# Side-chain edits in a minibinder against a Bacteroidota 4'-phosphopantetheinyl transferase domain-containing protein

Target sequence: MVGNDIVDLEEAKFTSHWQRPRYLEKIFTETEQQLIKNCTNPFHVVWRLWSMKESAYKLYVQINPSQFYNPKSFECEFEFENGNVKYKNFECKIKTSITSKYILSEARLLDVRMTSEVIEFKDKTYKNQSAVLRNALLITLSELYQLSKEDLKFQKSEFNIPIVLCNSVNMHVSLTHHGHFGAYAI

Starting binder sequence: MEELKNLLDRLEDAQSAIEALDVLDRLKDAAKKEDKEFQEEVEKKLKEIAGFDEAIMESKSEEEGNEKYRKNKKKIKKLIEKIKELIKKQ

Predicted complex (target, then binder):
């Protein structure tokens, strides 16, 4: 069980979303809003906190299927590349990778191993990016579990939660893409 | 127009109400890059789901929030189809 979220930093610069006060107040706790106000790079902190909340939510819904999502209730803390998100009785660990081009947050339960890969796209066509990510994911699953790729089937639940079926086994996976970057996690 | 098509595909794949609301805001912004008649038609259709974000964000429970999202998801599907038709006419 795993969650992820990737943010293309160049693409994010042209999004007015993070600059609108009503979204900041609805998305972030007072403590998180103070982190944004008191840092040298508010742009990076906003998108890091967002990616942490999104990745944690994706992990949460694998355990507790839902389409309701209140980002403010997913409370974030971080230090260096490590983070933690809490929501009611749910808690997960976050690893955040920040490069000059993207922010990637990856959510997992304590002591759970994760396999992931970042892919850079030349083509910004959403459906093409999705197809490339799904294919790369299935190849990795085939290799990790010594399965035939032909036996793997990518599906989405009625809540659009991604799963991979192999015979009678369901495997939870996570996929994300934004701008020119995408990632999968197993 | 390509940006609009990508956003509609992303809206179909949305995993949460908040993700859907984010994409709807981006659709509004992307439509501003097109001619005024097209922008006005998109905005008119977006008004059909006005208040959707406040209703969901103010929900007291996950059950209430999920119920409100399910009721509006049919409206979102119809909105996607209507905007796809507008794009074809361009």
């Amino acid at each position: 069980m795993v969650g992820n979220d990737i943010v293309d930093l160049e693409e994010a610069k042209f999004t007015s979303h993070w600059q609108r006060p009503r979204y900041l107040e609805k998305i972030f706790t007072e403590t998180e809003q103070q982190l944004i106000k008191n840092c040298t790079n508010p742009f990076h902190v906003v998108w890091r906190l967002w990616s942490m909340k999104e990745s944690a939510y994706k992990l949460y819904v694998q355990i507790n299927p839902s389409q309701f999502y209140n980002p403010k209730s997913f409370e974030c803390e971080f230090e260096f590349e490590n983070g933690n998100v809490k929501y009611k009785n749910f808690e997960c660990k976050i690893k955040t990778s920040i490069t000059s081009k993207y922010i990637l947050s990856e959510a997992r339960l304590l002591d759970v191993r994760m396999t992931s890969e970042v892919i850079e796209f030349k083509d910004k066509t959403y459906k093409n990016q999705s197809a490339v990510l799904r294919n790369a994911l299935l190849i990795t699953l085939s290799e990790l579990y010594q399965l035939s790729k032909e036996d793997l089937k990518f599906q989405k639940s009625e809540f659009n939660i991604p799963i991979v079926l192999c015979n009678s086994v369901n495997m939870h996976v996570s996929l994300t893409h934004h701008g020119h970057f995408g990632a999968y996690a197993i | 127009m390509e940006e609009l098509k990508n956003l509609l595909d992303r809206l179909e794949d949305a995993q949460s109400a908040i993700e859907a609301l984010d994409v709807l805001d981006r659709l509004k912004d992307a439509a501003k890059k097109e001619d005024k008649e097209f922008q006005e038609e998109v905005e008119k259709k977006l008004k059909e789901i006005a208040g959707f974000d406040e209703a969901i964000m103010e929900s007291k429970s996950e059950e209430e929030g999920n119920e409100k999202y399910r009721k509006n998801k049919k409206k979102i599907k119809k909105l996607i189809e209507k905007i796809k038709e507008l794009i074809k006419k361009q």

The target is a 4'-phosphopantetheinyl transferase domain-containing protein from Bacteroidota, and the binder is a 90-residue, four-helix design. The target site spans helices, strands and loops. It is rich in aromatic residues, including Trp50, Tyr57, Phe68, Tyr69 and Tyr126, with polar ones such as Lys156 and Asn160 among them. All structures and binding effects described here are computed, not measured.

## Round 1: D13I

Binder Asp13, in helix 1, rests against and hydrogen-bonds to target Tyr126 and forms a salt bridge with target Lys156. D13I is predicted to be a large loss for binding.

The variant cannot be placed reliably on the target. Isoleucine can neither pair with lysine nor accept a side-chain hydrogen bond, so the edit probably removes a polar anchor. The starting design remains the running best.

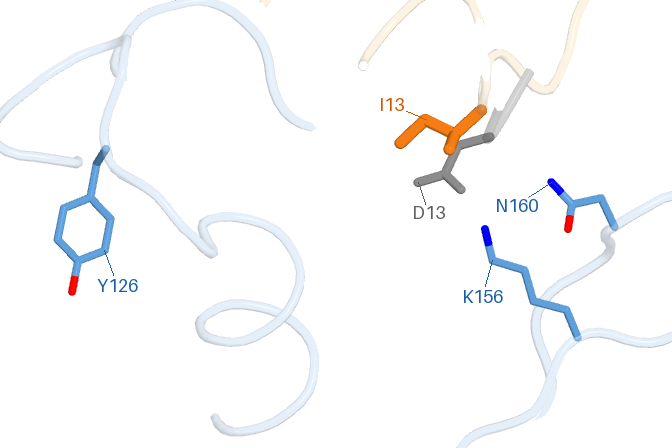
D13I with target Tyr126, Lys156 and Asn160; close-ups show the old side chain in gray, the new one in orange and target residues in blue. Only one of the repeated predictions is pictured each time, with dashes for its possible hydrogen bonds; the text goes by what most predictions agree on, which may be fewer bonds.

## Round 2: D22Y

Binder Asp22, in helix 2, only grazes target His17. The prediction for D22Y is enhanced binding, and the variant becomes the running best.

Tyr22 lies against target Trp47 and Trp50 and hydrogen-bonds to target His178. Binder Ile18 also gains contact with target Ile27, and binder Arg26 pairs with target Glu11. The tyrosine ring likely reaches an aromatic patch that the short, charged aspartate leaves unused.

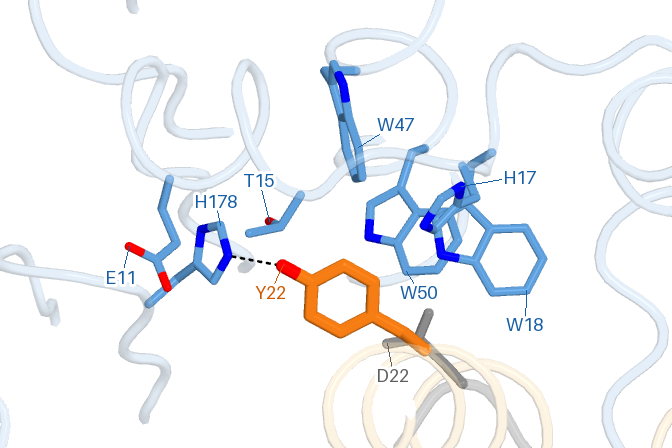
D22Y with target residues including His17, Trp47, Trp50 and His178.

## Round 3: N6A and E62D

Binder Asn6, in helix 1, hydrogen-bonds to the backbone of target Lys124 and Tyr126. Binder Glu62, in helix 4, hydrogen-bonds to target Tyr60 and Tyr87 and touches target Phe68. Introduced together, N6A and E62D give a predicted affinity that is severely compromised.

No dependable binding arrangement emerges, and the pair is dropped. Alanine lacks the hydrogen-bonding amide and aspartate has less reach than glutamate, but this round alone cannot separate their effects.

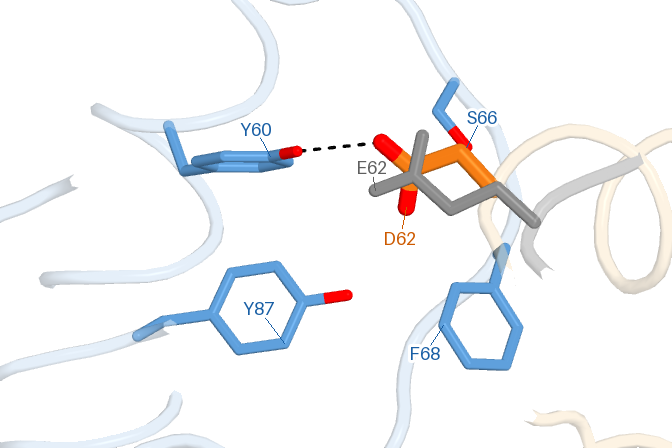
E62D with target Tyr60, Ser66, Phe68 and Tyr87.

## Round 4: L21E and E54S

Binder Leu21, in helix 2, has no persistent target contact, while binder Glu54, in helix 3, forms a salt bridge with target Lys26. The modelled binding of the L21E/E54S variant parallels the running best, which stays in place.

Both new side chains merely brush target Lys26. The salt bridge may be worth little, or gains elsewhere, such as binder Met57 against target Asn70, may offset its loss.

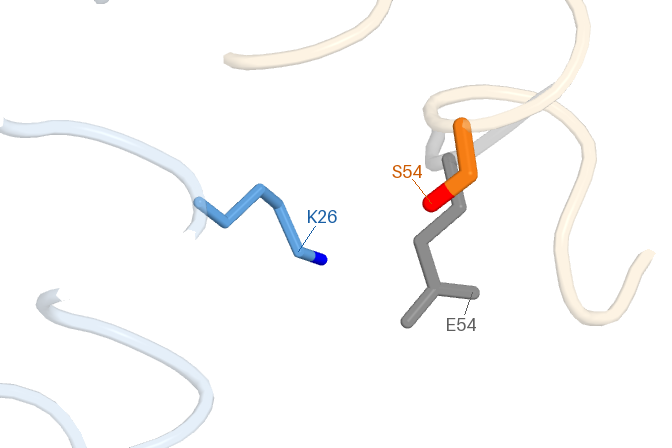
E54S with target Lys26.

## Round 5: E62D

Binder Glu62, the partner of target Tyr60, Phe68 and Tyr87, now changes alone. Once E62D is made, the predicted interaction is about as strong as in the running best, and the edit is not kept.

Asp62 retains target Phe68 and Tyr87, loses the hydrogen bond to target Tyr60 and gains a salt bridge with target Lys88, apparently an even trade. The loss in round 3 therefore likely depends on N6A.

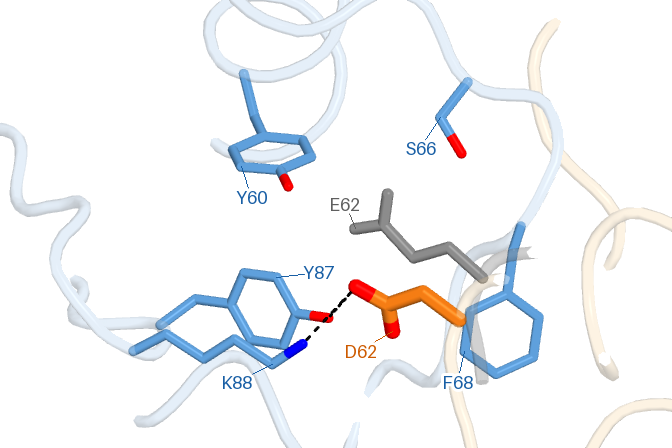
E62D with target Tyr60, Phe68, Tyr87 and Lys88.

## Round 6: L21F and G65F

Binder Leu21 lacks a regular partner, and binder Gly65, in helix 4, skims target Phe68. Introducing L21F and G65F leaves the computed affinity essentially unchanged, so neither is carried forward.

Phe21 meets target Trp18 and Tyr23, and Phe65 meets target Gln67, Phe68 and Tyr69. Binder Asn66, however, loses its hydrogen bond to target Ser66. That loss may cancel the added packing, though the contacts do not settle the question.

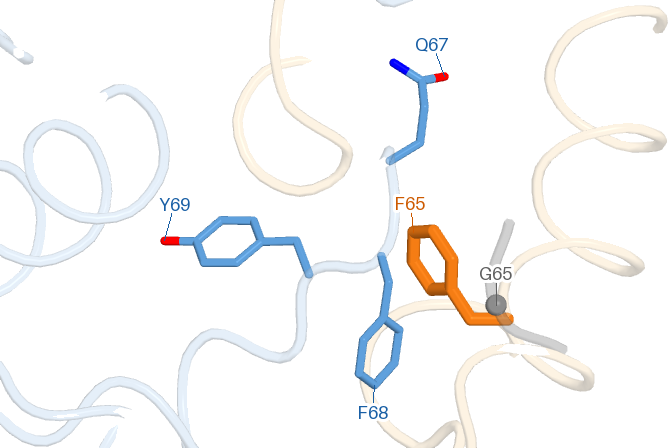
G65F with target Gln67, Phe68 and Tyr69.

## Round 7: N6G and E62K

Binder Asn6 holds the target backbone at Lys124 and Tyr126, and binder Glu62 hydrogen-bonds to target Tyr60 and Tyr87. N6G with E62K rates as a large predicted loss for binding and is discarded.

The variant has no well-defined position on the target. Glycine removes the amide and may loosen helix 1, while lysine reverses the charge near target Lys88. Either could be responsible, although the result fits the earlier inference that Asn6 matters.

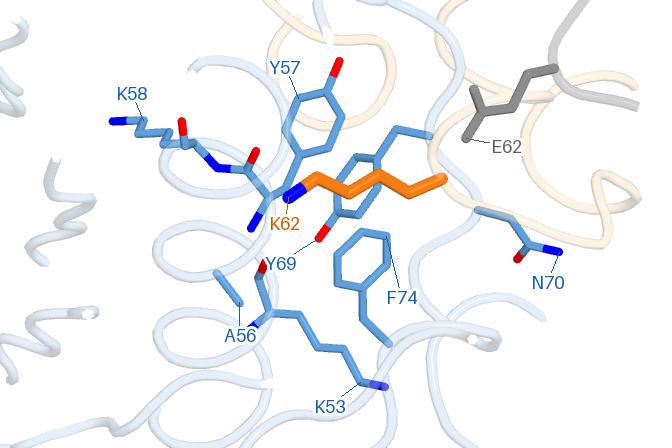
E62K, with the variant laid onto the earlier design's pose, among target residues including Lys53, Tyr57, Lys58 and Tyr69.

## Round 8: A17P and D53Y

Neither binder Ala17, at the start of helix 2, nor binder Asp53, in helix 3, contacts the target consistently in the running best. For A17P with D53Y, the prediction is greatly enhanced binding, making this the running best.

Pro17 sits against target Gln67 and Tyr69, whereas Tyr53 only just reaches target Gln67. Binder Gln15, Glu62 and Asn66 gain packing with target Pro162, Tyr60 and Ser66, respectively. Proline suits the first turn of a helix and may stiffen this part of the interface, but neither edit is tested alone.

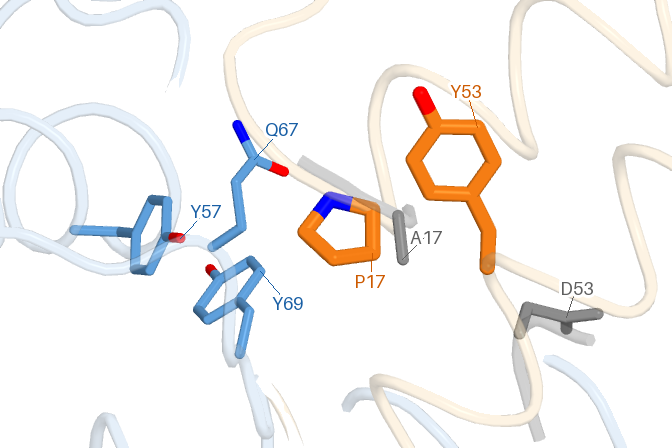
A17P and D53Y with target Tyr57, Gln67 and Tyr69.

## Round 9: D35G and K89E

Binder Asp35, in a loop, and binder Lys89, in helix 4, make no lasting target contact. Placed in the binder, D35G and K89E give an affinity that is predicted to be conserved.

The replacements also stay off the target, which probably explains the result. Neither is kept.

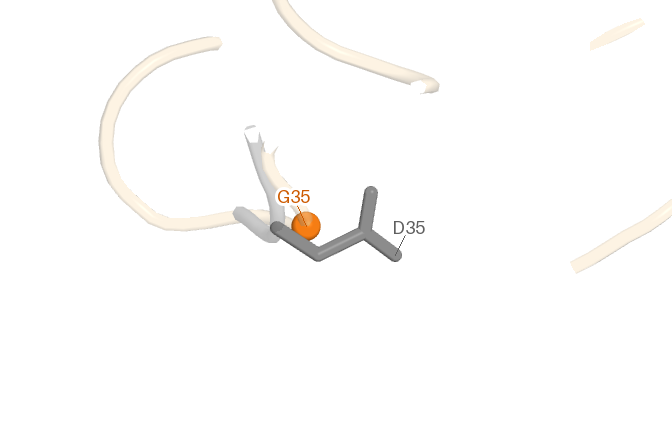
D35G, with no target residue close enough to draw.

## Round 10: K28L and K84R

Binder Lys28 and Lys84, in helices 2 and 4, have no stable target partners. In predicted binding, the K28L/K84R variant roughly matches the running best and does not replace it.

Leu28 and Arg84 do not engage the target either, so the interface seems indifferent to these edits.

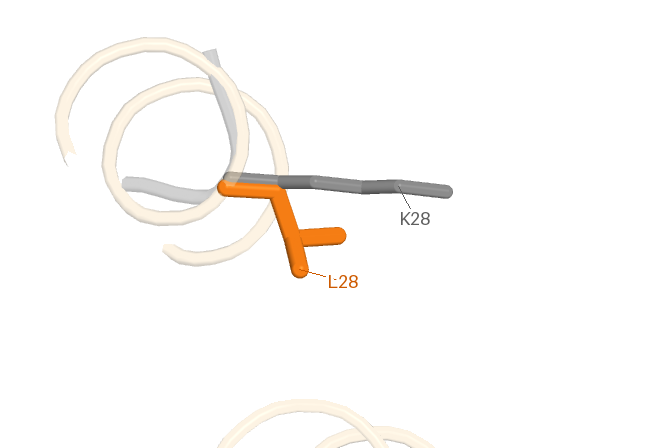
K28L, with no target residue within drawing range.

## Round 11: I18L and R26S

In helix 2, binder Ile18 nestles against target Ile27, Trp50 and Tyr69, and binder Arg26 forms a salt bridge with target Glu11. Once I18L and R26S are made, the modelled interaction is strengthened, and both enter the running best.

Leu18 keeps the isoleucine's partners and adds target Trp18 and Pro71. Ser26 gives up the salt bridge and grazes target Thr15. Binder Leu21 and Tyr22 now touch target Trp18, and binder Asp25 hydrogen-bonds to target His17. Helix 2 appears to seat more closely, perhaps because leucine branches farther from the backbone, though R26S may contribute.

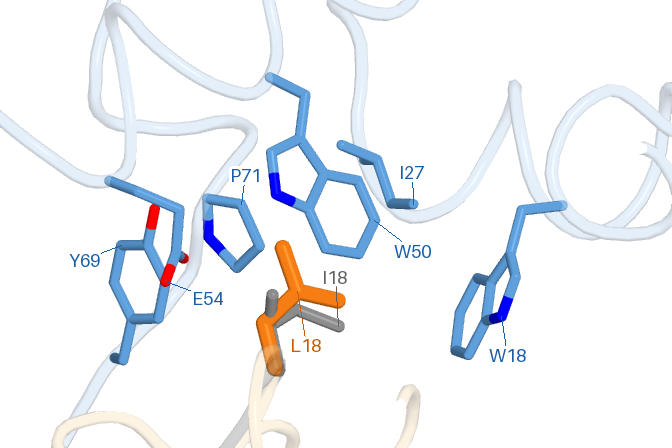
I18L with target Trp18, Ile27, Trp50, Tyr69 and Pro71.

## Round 12: E12Y and S16W

Binder Glu12, in helix 1, hydrogen-bonds through its backbone to target Asn160. Binder Ser16, in the following loop, hydrogen-bonds to target Glu54 and touches target Tyr57 and Tyr69. Introducing E12Y and S16W sharply decreases the predicted affinity, and both are dropped.

Tyr12 loses the backbone bond. Trp16 keeps the serine's partners and adds target Lys58, but binder Gln15, Pro17 and Leu18 lose contacts with target Leu175, Tyr69 and Trp18, respectively. The bulky indole may displace its neighbours, although its effect is not isolated from E12Y.

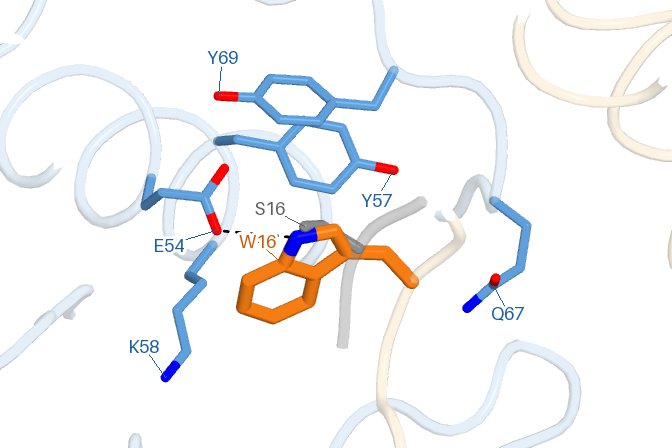
S16W with target Glu54, Tyr57, Lys58 and Tyr69.

## Round 13: K73Q

Binder Lys73, in helix 4, makes glancing contact with target Glu158. K73Q is predicted to be neutral for binding and is not retained.

Gln73 has no regular target contact, and binder Leu21 slips off target Trp18. The marginal charge pairing probably contributes little.

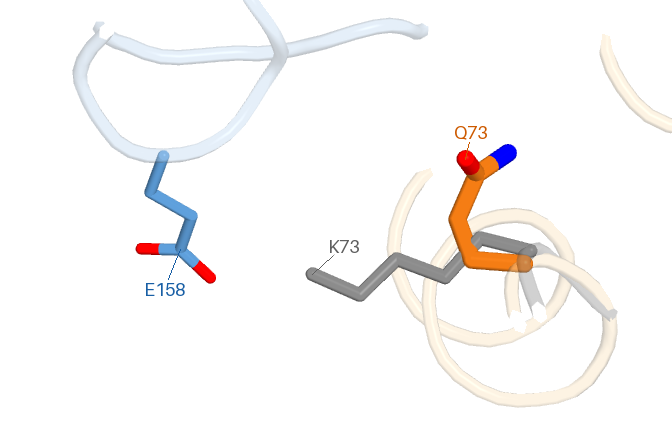
K73Q with target Glu158.

## Round 14: D9F and E19D

Binder Asp9, in helix 1, lies against target Tyr126 and Lys127, while binder Glu19, in helix 2, sits near the like-charged target Glu54. The prediction for D9F with E19D is no appreciable change in binding, so the running best stands.

Phe9 keeps only target Lys127, and Asp19 scarcely reaches target Glu54. Reduced repulsion might balance lost packing, or both effects may be small.

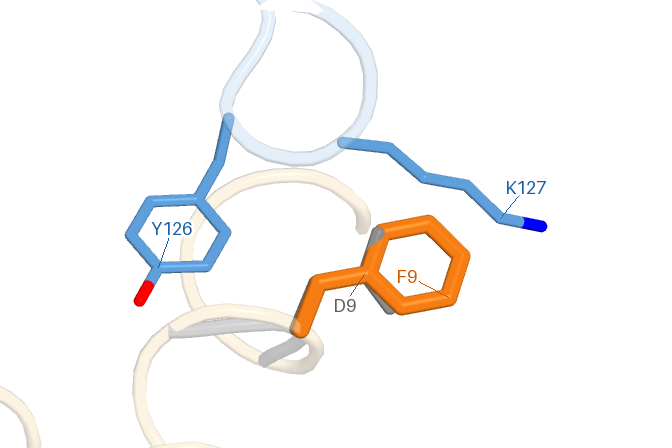
D9F with target Tyr126 and Lys127.

## Round 15: P17S and E62W

Binder Pro17 rests on target Tyr69, and binder Glu62 engages target Tyr60, Phe68 and Tyr87. Together, P17S and E62W give a computed affinity that is compromised, and neither is kept.

Ser17 hydrogen-bonds to the backbone of target Gln67. Trp62 spreads over target Tyr57, Tyr60, Ser66, Phe68 and Tyr87 but no longer hydrogen-bonds to Tyr60. Binder Asp13 loses its backbone bond to target Lys156, and binder Gln15 and Leu18 lose packing. A looser helix start, crowding by tryptophan, or both could explain this.

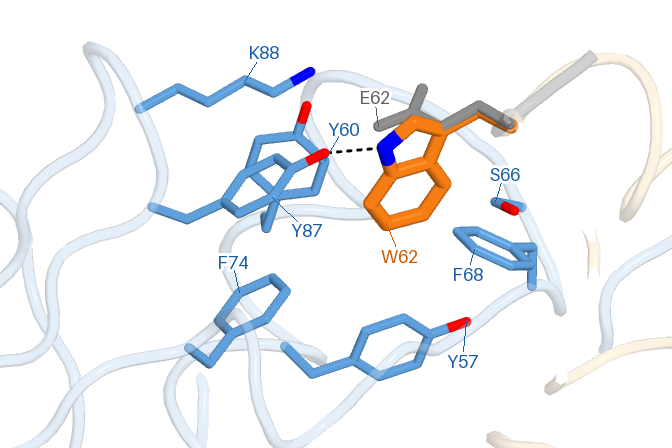
E62W with target residues including Tyr57, Tyr60, Phe68 and Tyr87.

## The final design and what the target favors

The best design overall comes from round 11 and carries A17P, I18L, D22Y, R26S and D53Y. Its interface is modelled with confidence, and its predicted binding is far better than that of the start.

Final binder sequence: MEELKNLLDRLEDAQSPLEALYVLDSLKDAAKKEDKEFQEEVEKKLKEIAGFYEAIMESKSEEEGNEKYRKNKKKIKKLIEKIKELIKKQ

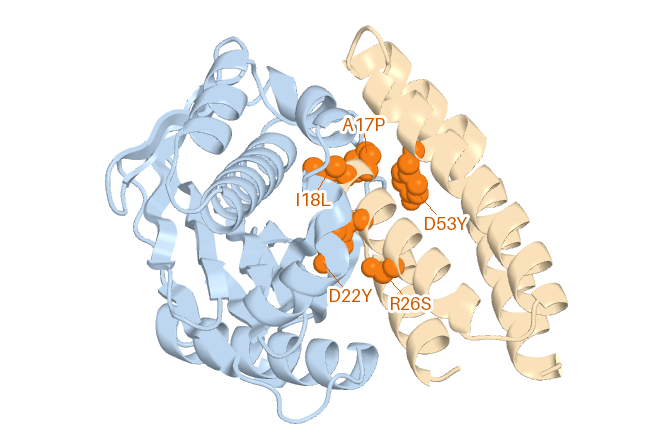
The whole final complex, with the target pale blue, the binder pale orange and side chains that differ from the start as orange spheres.

The predictions favor a binder whose helix 2 fits the target's aromatic surface. The clearest case is tyrosine at binder position 22, against target Trp47, Trp50 and His178. Binder Pro17 and Leu18 are also favored, although each arrives with a second edit.

Polar contacts flank this core. The predictions favor binder Asp13 against target Tyr126 and Lys156 and, by inference, binder Asn6 against the target backbone. Binder position 62 accepts either glutamate or aspartate near target Tyr87.

The predictions argue against isoleucine at binder position 13 and against removing the amide at position 6. With less certainty, because the edits are paired, they also disfavor tyrosine at 12, tryptophan in place of the small Ser16, and lysine or tryptophan at 62. Edits away from the interface bring no predicted gain, and extra aromatic bulk seems useful only where it leaves neighbouring contacts intact.